Antibody Fv variants against a Leptospira anti-sigma factor antagonist

The target is the anti-sigma factor antagonist from Leptospira: MSGKERVVISLNYEVLNGDHENLRAFLNSHLEGSPSLVVLDLQEVQVLTSIALGALVAFANRLRSQGTRLETVNVSPKLLEIIKIVSLDQTLGIR

The starting Fv, with heavy (HC) and light (LC) chains each numbered sequentially: VH: QVQLVQSGAEVKKPGSSVKVSCKASGYTSDFHVDSWVRQAPGQGLEYLGYIFEALGRINYNDKFKGRVTITADKSTSTAYMELSSLRSEDTAVYYCARFDQDEDLAAFAVWGQGTMVTVSS VL: DVVMTQSPLSLPVTLGQPASISCRSSQSLVGSGGVILLYWFQQRPGQSPRRLIYKGSNRSSGVPDRFSGSGSGTDFTLKISRVEAEDVGVYYCMQYYETPHTFGQGTKLEIK

Computed backbone of the complex, before any changes:
């Protein structure tokens, strides 16, 4: 049980720039263990498409509706700039 | 590389509305945010709001009490700012500025030339 | 709203001398990864604002190296090591840590 309490999802351009349905499925596949905390790791990513950002926001909203905590880490300075400009930092749990 | 060209100066009467356009050229990203800022004569800069059309997100500075409407037309690469119920205090130069996710651009790196709006009876 | 306070508001400087402009925020502008969410702008007479410094200390393209930004937390400084005639104008700091984005009052740099 403790091994399912926290899940780290490492995002890269292959996943983020791929088909929207595949991205959604990839994100949701990490929820099978009913984790209490999901961590999005953006270390490999400097920019996002609007489609990818929308998918991450939708995923964040799903987690909130389920009572699952979300944190997003290793956000590049460029991505942080846009996330702060449009006030998505609380939504994405930016750490 | 991105250039923002604004519509021309306007003279308006109190109580009317003005709509300023901001047309972008050289656009390189589907990921952009257009912000609006004004400057009254001899005064500082004041944020009005932004639009992030791709996600349907819009922010307005509450100071303007709902008088500001910001829109965009994707087909013409043009953003608009409309200010209603004009008062003499709204006399200012109105600027648009763009964040674009190009590697060399950051927010407010590119500004339009400004649009003078004069409100007088 | 985050209040941005600049000092001085008027800065007469002799050509070739250094200039220093202070900007103070009502709350920390330090975000994730230690990124400073602050810009400096220059507005020459009759022109649109021009971004000088982003992320607190990074010079924008085409900005001379006599301009530097520093600071952290709530205290930020723009320095011009040797003022030139073309530096006349008004300088603004701006925070983008949260909306509404807010500017300092401006510092008018003049040659005396």
């Amino acid at each position: 049980m403790s091994g399912k309490e926290r899940v780290v999802i490492s995002l890269n351009y292959e996943v983020l720039n791929g088909d929207h349905e595949n991205l959604r499925a990839f994100l949701n596949s990490h929820l099978e263990g009913s984790p209490s905390l999901v961590v999005l790791d953006l270390q490999e990513v400097q920019v996002l498409t609007s489609i990818a950002l929308g998918a991450l926001v939708a995923f964040a909203n799903r987690l909130r509706s389920q009572g699952t905590r979300l944190e997003t880490v290793n956000v590049s300075p460029k991505l942080l700039e846009i996330i702060k400009i449009v006030s998505l930092d609380q939504t994405l749990g930016i750490r | 590389q991105v250039q923002l060209v604004q519509s021309g100066a306007e003279v308006k009467k109190p109580g009317s509305s003005v709509k300023v356009s901001c047309k972008a050229s050289g656009y390189t990203s589907d990921f952009h945010v257009d912000s609006w800022v004004r400057q009254a004569p001899g005064q500082g800069l004041e944020y009005l709001g932004y639009i992030f059309e791709a996600l349907g997100r819009i922010n307005y500075n509450d100071k303007f009490k709902g008088r500001v409407t910001i829109t965009a037309d994707k087909s013409t690469s043009t953003a608009y700012m409309e200010l209603s119920s004009l008062r003499s205090e709204d006399t200012a130069v109105y600027y648009c500025a763009r964040f674009d996710q190009d590697e060399d651009l950051a927010a407010f790196a590119v500004w339009g030339q400004g649009t003078m709006v004069t409100v007088s009876s | 709203d985050v209040v941005m306070t600049q000092s001085p508001l008027s800065l007469p400087v002799t050509l070739g001398q250094p200039a220093s402009i202070s900007c103070r925020s009502s709350q920390s502008l330090v975000g994730s990864g230690g990124v400073i969410l602050l810009y400096w702008f220059q507005q020459r007479p009759g022109q649109s604002p021009r971004r000088l410094i982003y992320k607190g200390s990074n010079r924008s393209s085409g900005v001379p190296d006599r301009f530097s930004g520093s600071g952290s937390g709530t205290d930020f400084t723009l320095k011009i090591s040797r003022v030139e005639a073309e530096d006349v104008g008004v300088y603004y700091c701006m925070q983008y840590y949260e909306t509404p984005h807010t500017f300092g009052q401006g510092t008018k740099l003049e040659i005396k």

Every structure and outcome here is a computed prediction, not a lab measurement.

HC R57Y is worth a look, because it is predicted to impair binding severely. The arginine hydrogen-bonds to the backbone of target V86 and rests against L88, while the tyrosine mutant cannot be placed reliably. A rigid ring probably can't reproduce arginine's long reach to that backbone.

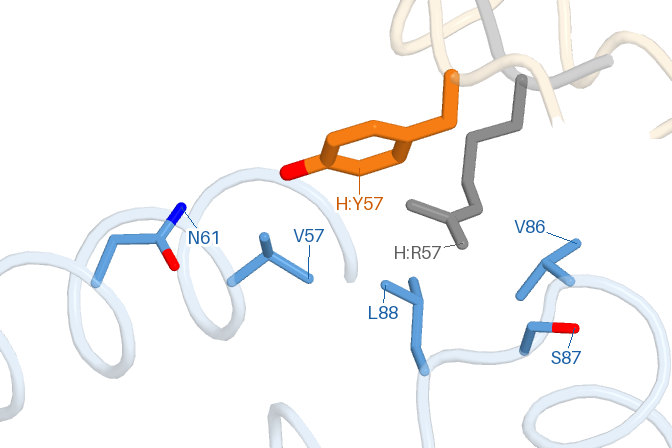
HC R57Y near target V86, S87 and L88, with the old side chain gray, the new one orange and target residues blue. Dashes in these pictures mark polar contacts in a single prediction; the text follows the consensus of the predictions, so the two can differ.

Given LC S32W, the model expects greatly diminished binding. The serine touches target L80 and hydrogen-bonds to the R95 backbone. No dependable pose emerges with tryptophan, which may be too bulky for a spot where a small hydroxyl fits.

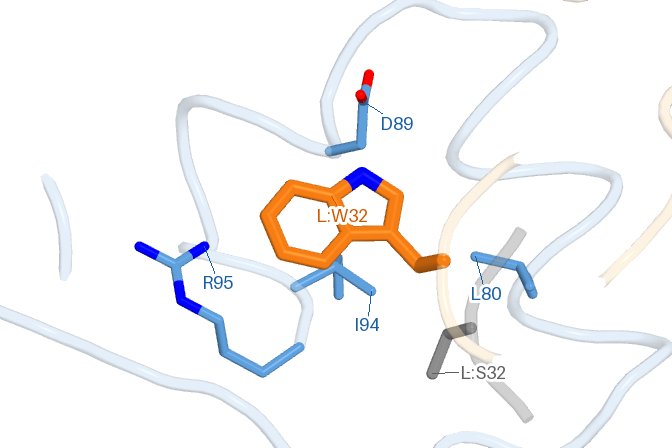
LC S32W beside target L80, I94 and R95.

The next edit is HC D30Y, and the predicted outcome is a decline in binding. Aspartate hydrogen-bonds to target S50. The mutant's placement is uncertain, but tyrosine's hydroxyl plausibly sits too far out to keep that bond.

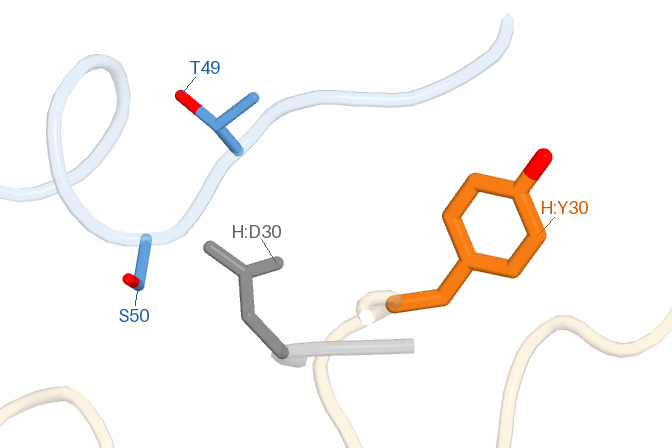
HC D30Y laid onto the earlier pose, near target T49 and S50.

HC Q101L yields a binder expected to grip less firmly than the best design so far, still the starting Fv. Glutamine lies against target V47 and L48 and hydrogen-bonds to the L48 backbone. Leucine contacts target I82 and I85 instead, while HC F31 also loses target L48 and LC L37 picks up target E81. The new packing apparently doesn't repay the lost hold on the loop.

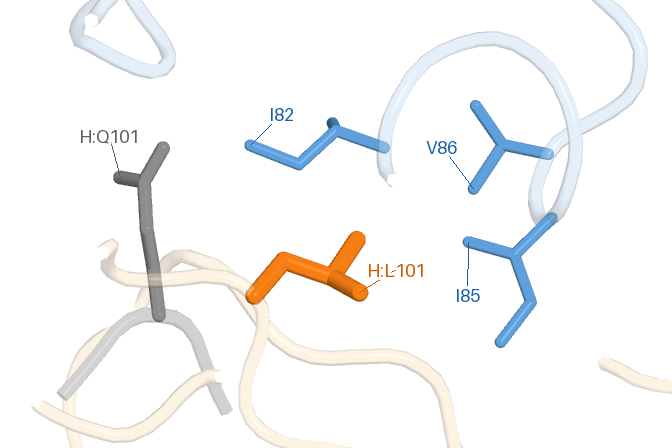
HC Q101L near target I82, I85 and V86, with the old binder laid onto the new pose.

So here's the deal with the mutant combining HC Y50M, HC F52N, LC G31D and LC L37W: it is predicted to bind worse. Beforehand, the two HC rings cover target L53, I85 and V86, and the tyrosine bonds to the V86 backbone. LC G31 grazes target L80, and LC L37 meets target K84. Removing the rings could be costly, but with four edits and no trustworthy pose, none can be singled out.

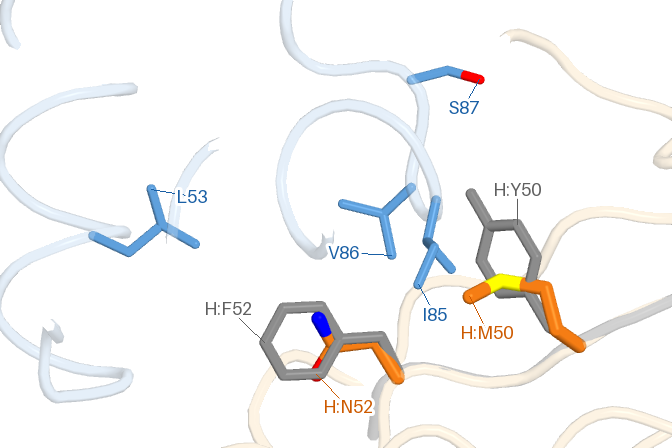
HC Y50M and F52N laid onto the earlier pose, near target L53, I85 and V86.

The combination of HC V33A, HC F52D, LC G31Y and LC S32H is modelled to impair binding sharply. HC V33 and F52 normally cover target L53, I82 and V86, while the LC pair sits by target L80, with the serine bonded to the R95 backbone. The mutant's geometry is unresolved. A carboxylate facing a hydrophobic patch is one suspect, though any of these edits may contribute.

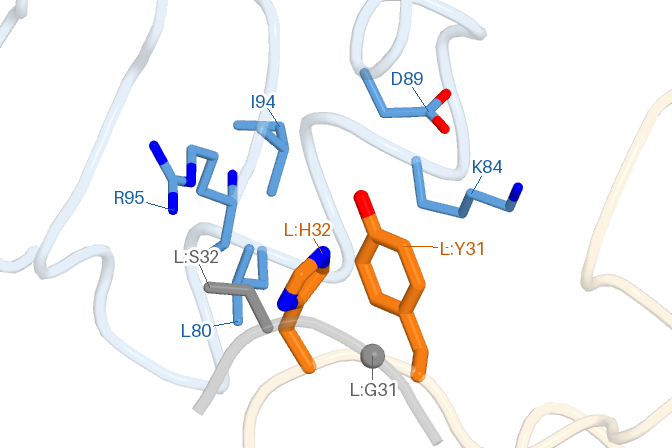
LC S32H and G31Y near target L80, K84 and R95.

Given HC Q101S, expect much weaker binding, with no clear docking arrangement. Serine is probably too short to reach the target's L48 backbone or cover V47. Leucine lacks glutamine's amide too, but retains bulk for packing, which may explain its smaller penalty.

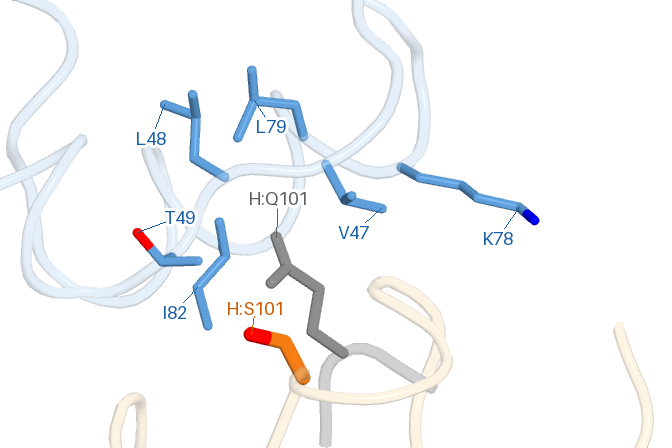
HC Q101S near target V47, L48 and I82.

With HC F99D, the computed outcome is a steep decline in binding. Phenylalanine lies across target E81, I82 and I85 on a helix. The model can't settle on a pose for the mutant, but aspartate would likely give up that hydrophobic cover and repel E81.

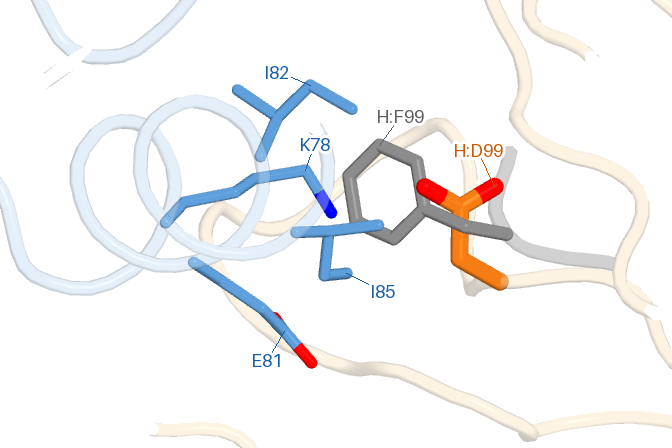
HC F99D laid onto the earlier pose, near target E81, I82 and I85.

HC A106G yields a binder predicted to grip about as firmly as the best design so far. Alanine only brushes target E81, and glycine makes no consistent contact, so the methyl group seems to matter little. The starting Fv stays in place.

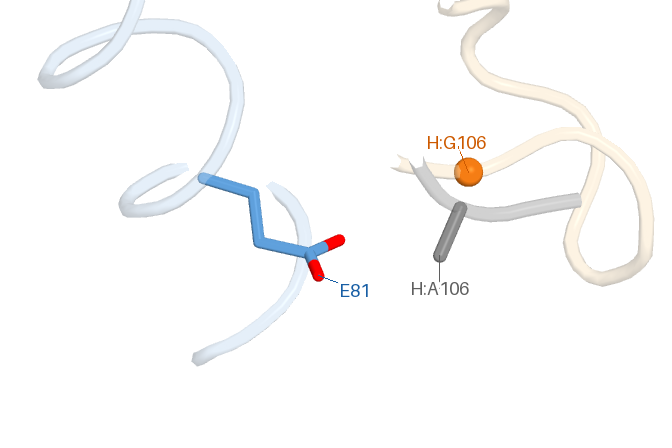
HC A106G beside target E81.

Here's the deal with HC D102W: the model expects it to bind worse. Aspartate makes only glancing contact with target K78, and the mutant has no reliable pose, so the contacts don't explain much. Losing a negative charge near lysine and adding bulk are both possible causes.

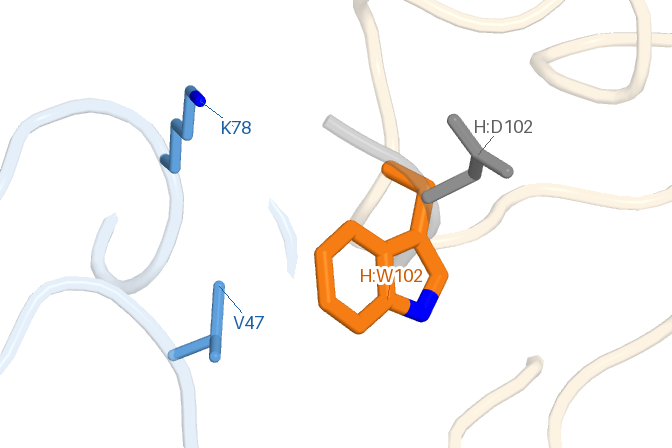
HC D102W near target V47 and K78.

HC F31I is worth a look, because it improves predicted binding. Phenylalanine touches target L48, T49, S50, L53 and I82, while isoleucine keeps only T49, S50 and I82. However, HC D30 gains packing on target S50 and a hydrogen bond to its backbone, and HC R57 gains a bond to the target's S87 backbone. Removing the ring may let the interface settle more closely. This becomes the best design so far.

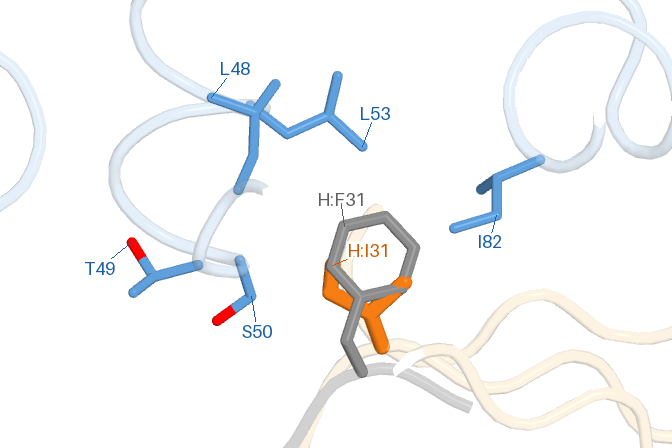
HC F31I among target L48, T49, S50, L53 and I82.

Given HC I31M on that background, the model expects improved binding, and the edit carries forward. Methionine keeps isoleucine's contacts and regains target L48 and L53. Phenylalanine touches these same residues, so the advantage presumably lies in fit: a flexible chain can follow the surface where a rigid ring cannot.

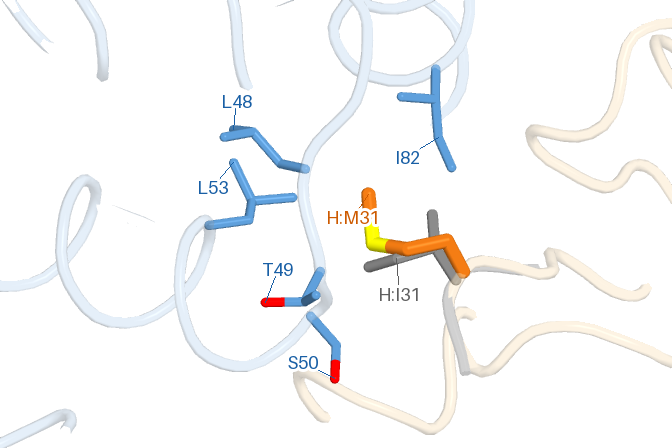
HC I31M among target L48, T49, S50, L53 and I82.

Next come HC M31I, HC F99Y, HC A106G and LC Y96T together, and the predicted outcome is an improvement. HC I31 again gives up target L48 and L53, and HC Y99 keeps target E81 and I82 but leaves I85. HC G106 skims target E81, while LC T96 maintains the contact with target I85. Elsewhere, HC A107 gains packing against target E81, and LC T99 hydrogen-bonds to target S87. HC V33 loses target I82 and I85, and LC K55 loses its salt bridge to target E81.

Since HC M31I reverses a favorable edit and HC A106G is about neutral alone, the other two may be helping, but neither is tested separately. All four carry forward in the best design so far.

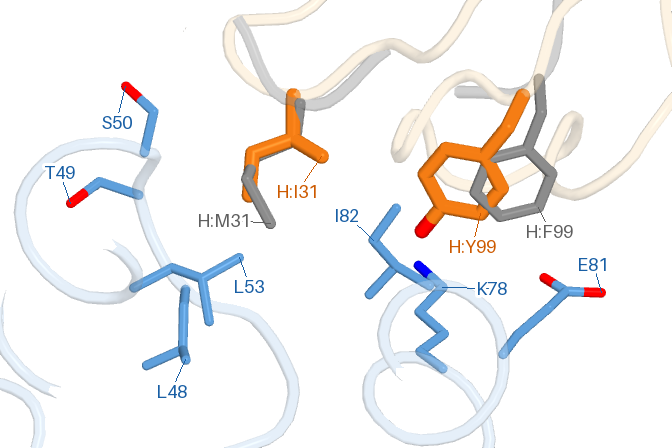
HC M31I and F99Y near target T49, S50, E81 and I82.

Combining HC I31L, HC F52L, HC R57S and LC V35Y yields a binder expected to grip far less firmly. HC L31 trades target T49 for L53, while HC L52 loses target L53 and keeps V86. HC S57 loses the arginine's bond to the target's V86 backbone and its contact with L88. LC Y35 touches target P77 and L80, as valine does. New hydrogen bonds from HC Y99 and A107 to target K78 and E81, respectively, don't rescue the mutant. Shortening HC 52 and 57 is a plausible cause, though the edits can't be separated.

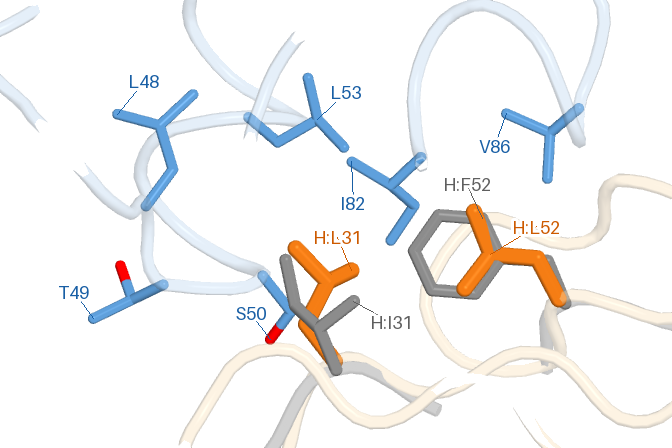
HC I31L and F52L near target S50, L53, I82 and V86.

So here's the deal with HC Y50R: predicted binding is about the same, and the edit isn't kept. Like tyrosine, arginine rests on target V86 and bonds to its backbone, and it adds bonds to the I85 backbone and to S87. Meanwhile, HC R57, LC H101 and LC T99 lose their bonds to target V86, I85 and S87, respectively. The new arginine seems mostly to take over partners that are already satisfied.

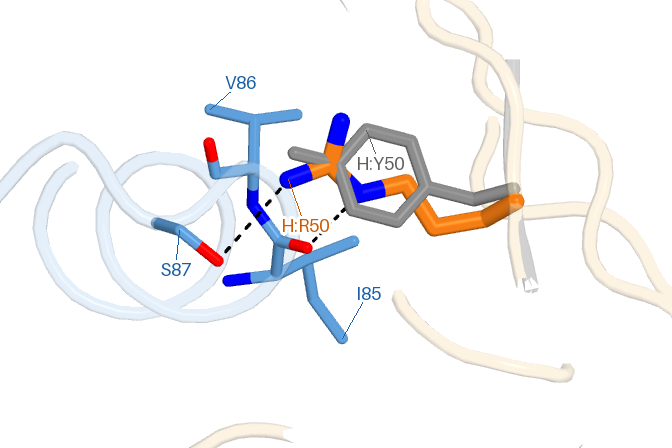
HC Y50R near target I85, V86 and S87.

The best design overall carries HC F31I, HC F99Y, HC A106G and LC Y96T. It has a confidently modelled interface and is predicted to bind far better than the start: VH: QVQLVQSGAEVKKPGSSVKVSCKASGYTSDIHVDSWVRQAPGQGLEYLGYIFEALGRINYNDKFKGRVTITADKSTSTAYMELSSLRSEDTAVYYCARYDQDEDLGAFAVWGQGTMVTVSS VL: DVVMTQSPLSLPVTLGQPASISCRSSQSLVGSGGVILLYWFQQRPGQSPRRLIYKGSNRSSGVPDRFSGSGSGTDFTLKISRVEAEDVGVYYCMQTYETPHTFGQGTKLEIK

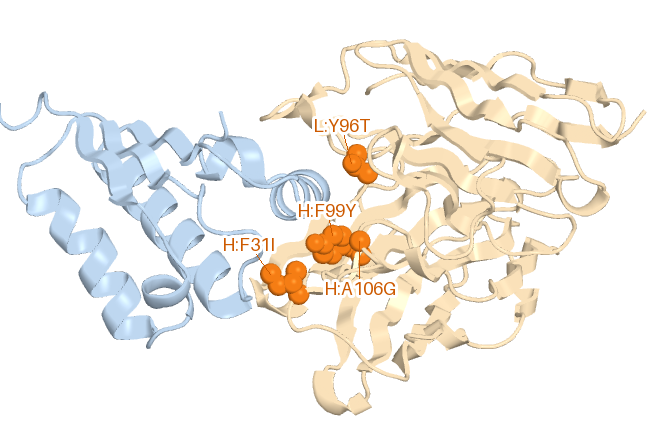
The final complex, target pale blue and binder pale orange, with side chains that differ from the start as orange spheres.

For this target, the predictions favor hydrophobic cover over its helical residues L53, I82, I85 and V86. That means methionine or isoleucine rather than phenylalanine at HC 31, and an aromatic ring at HC 99. Phenylalanine at HC 52 and threonine at LC 96 also look suitable, although that evidence comes only from combined edits.

Around that patch, the predictions favor polar side chains of the right length: HC D30 for target S50, and HC Q101, HC R57 and LC S32 for the target backbone at L48, V86 and R95, respectively. HC 50 accepts tyrosine or arginine, and HC 106 alanine or glycine. The model argues against large rings at HC 30, HC 57, HC 102 and LC 32, an acid at HC 99, and giving up the amide at HC 101.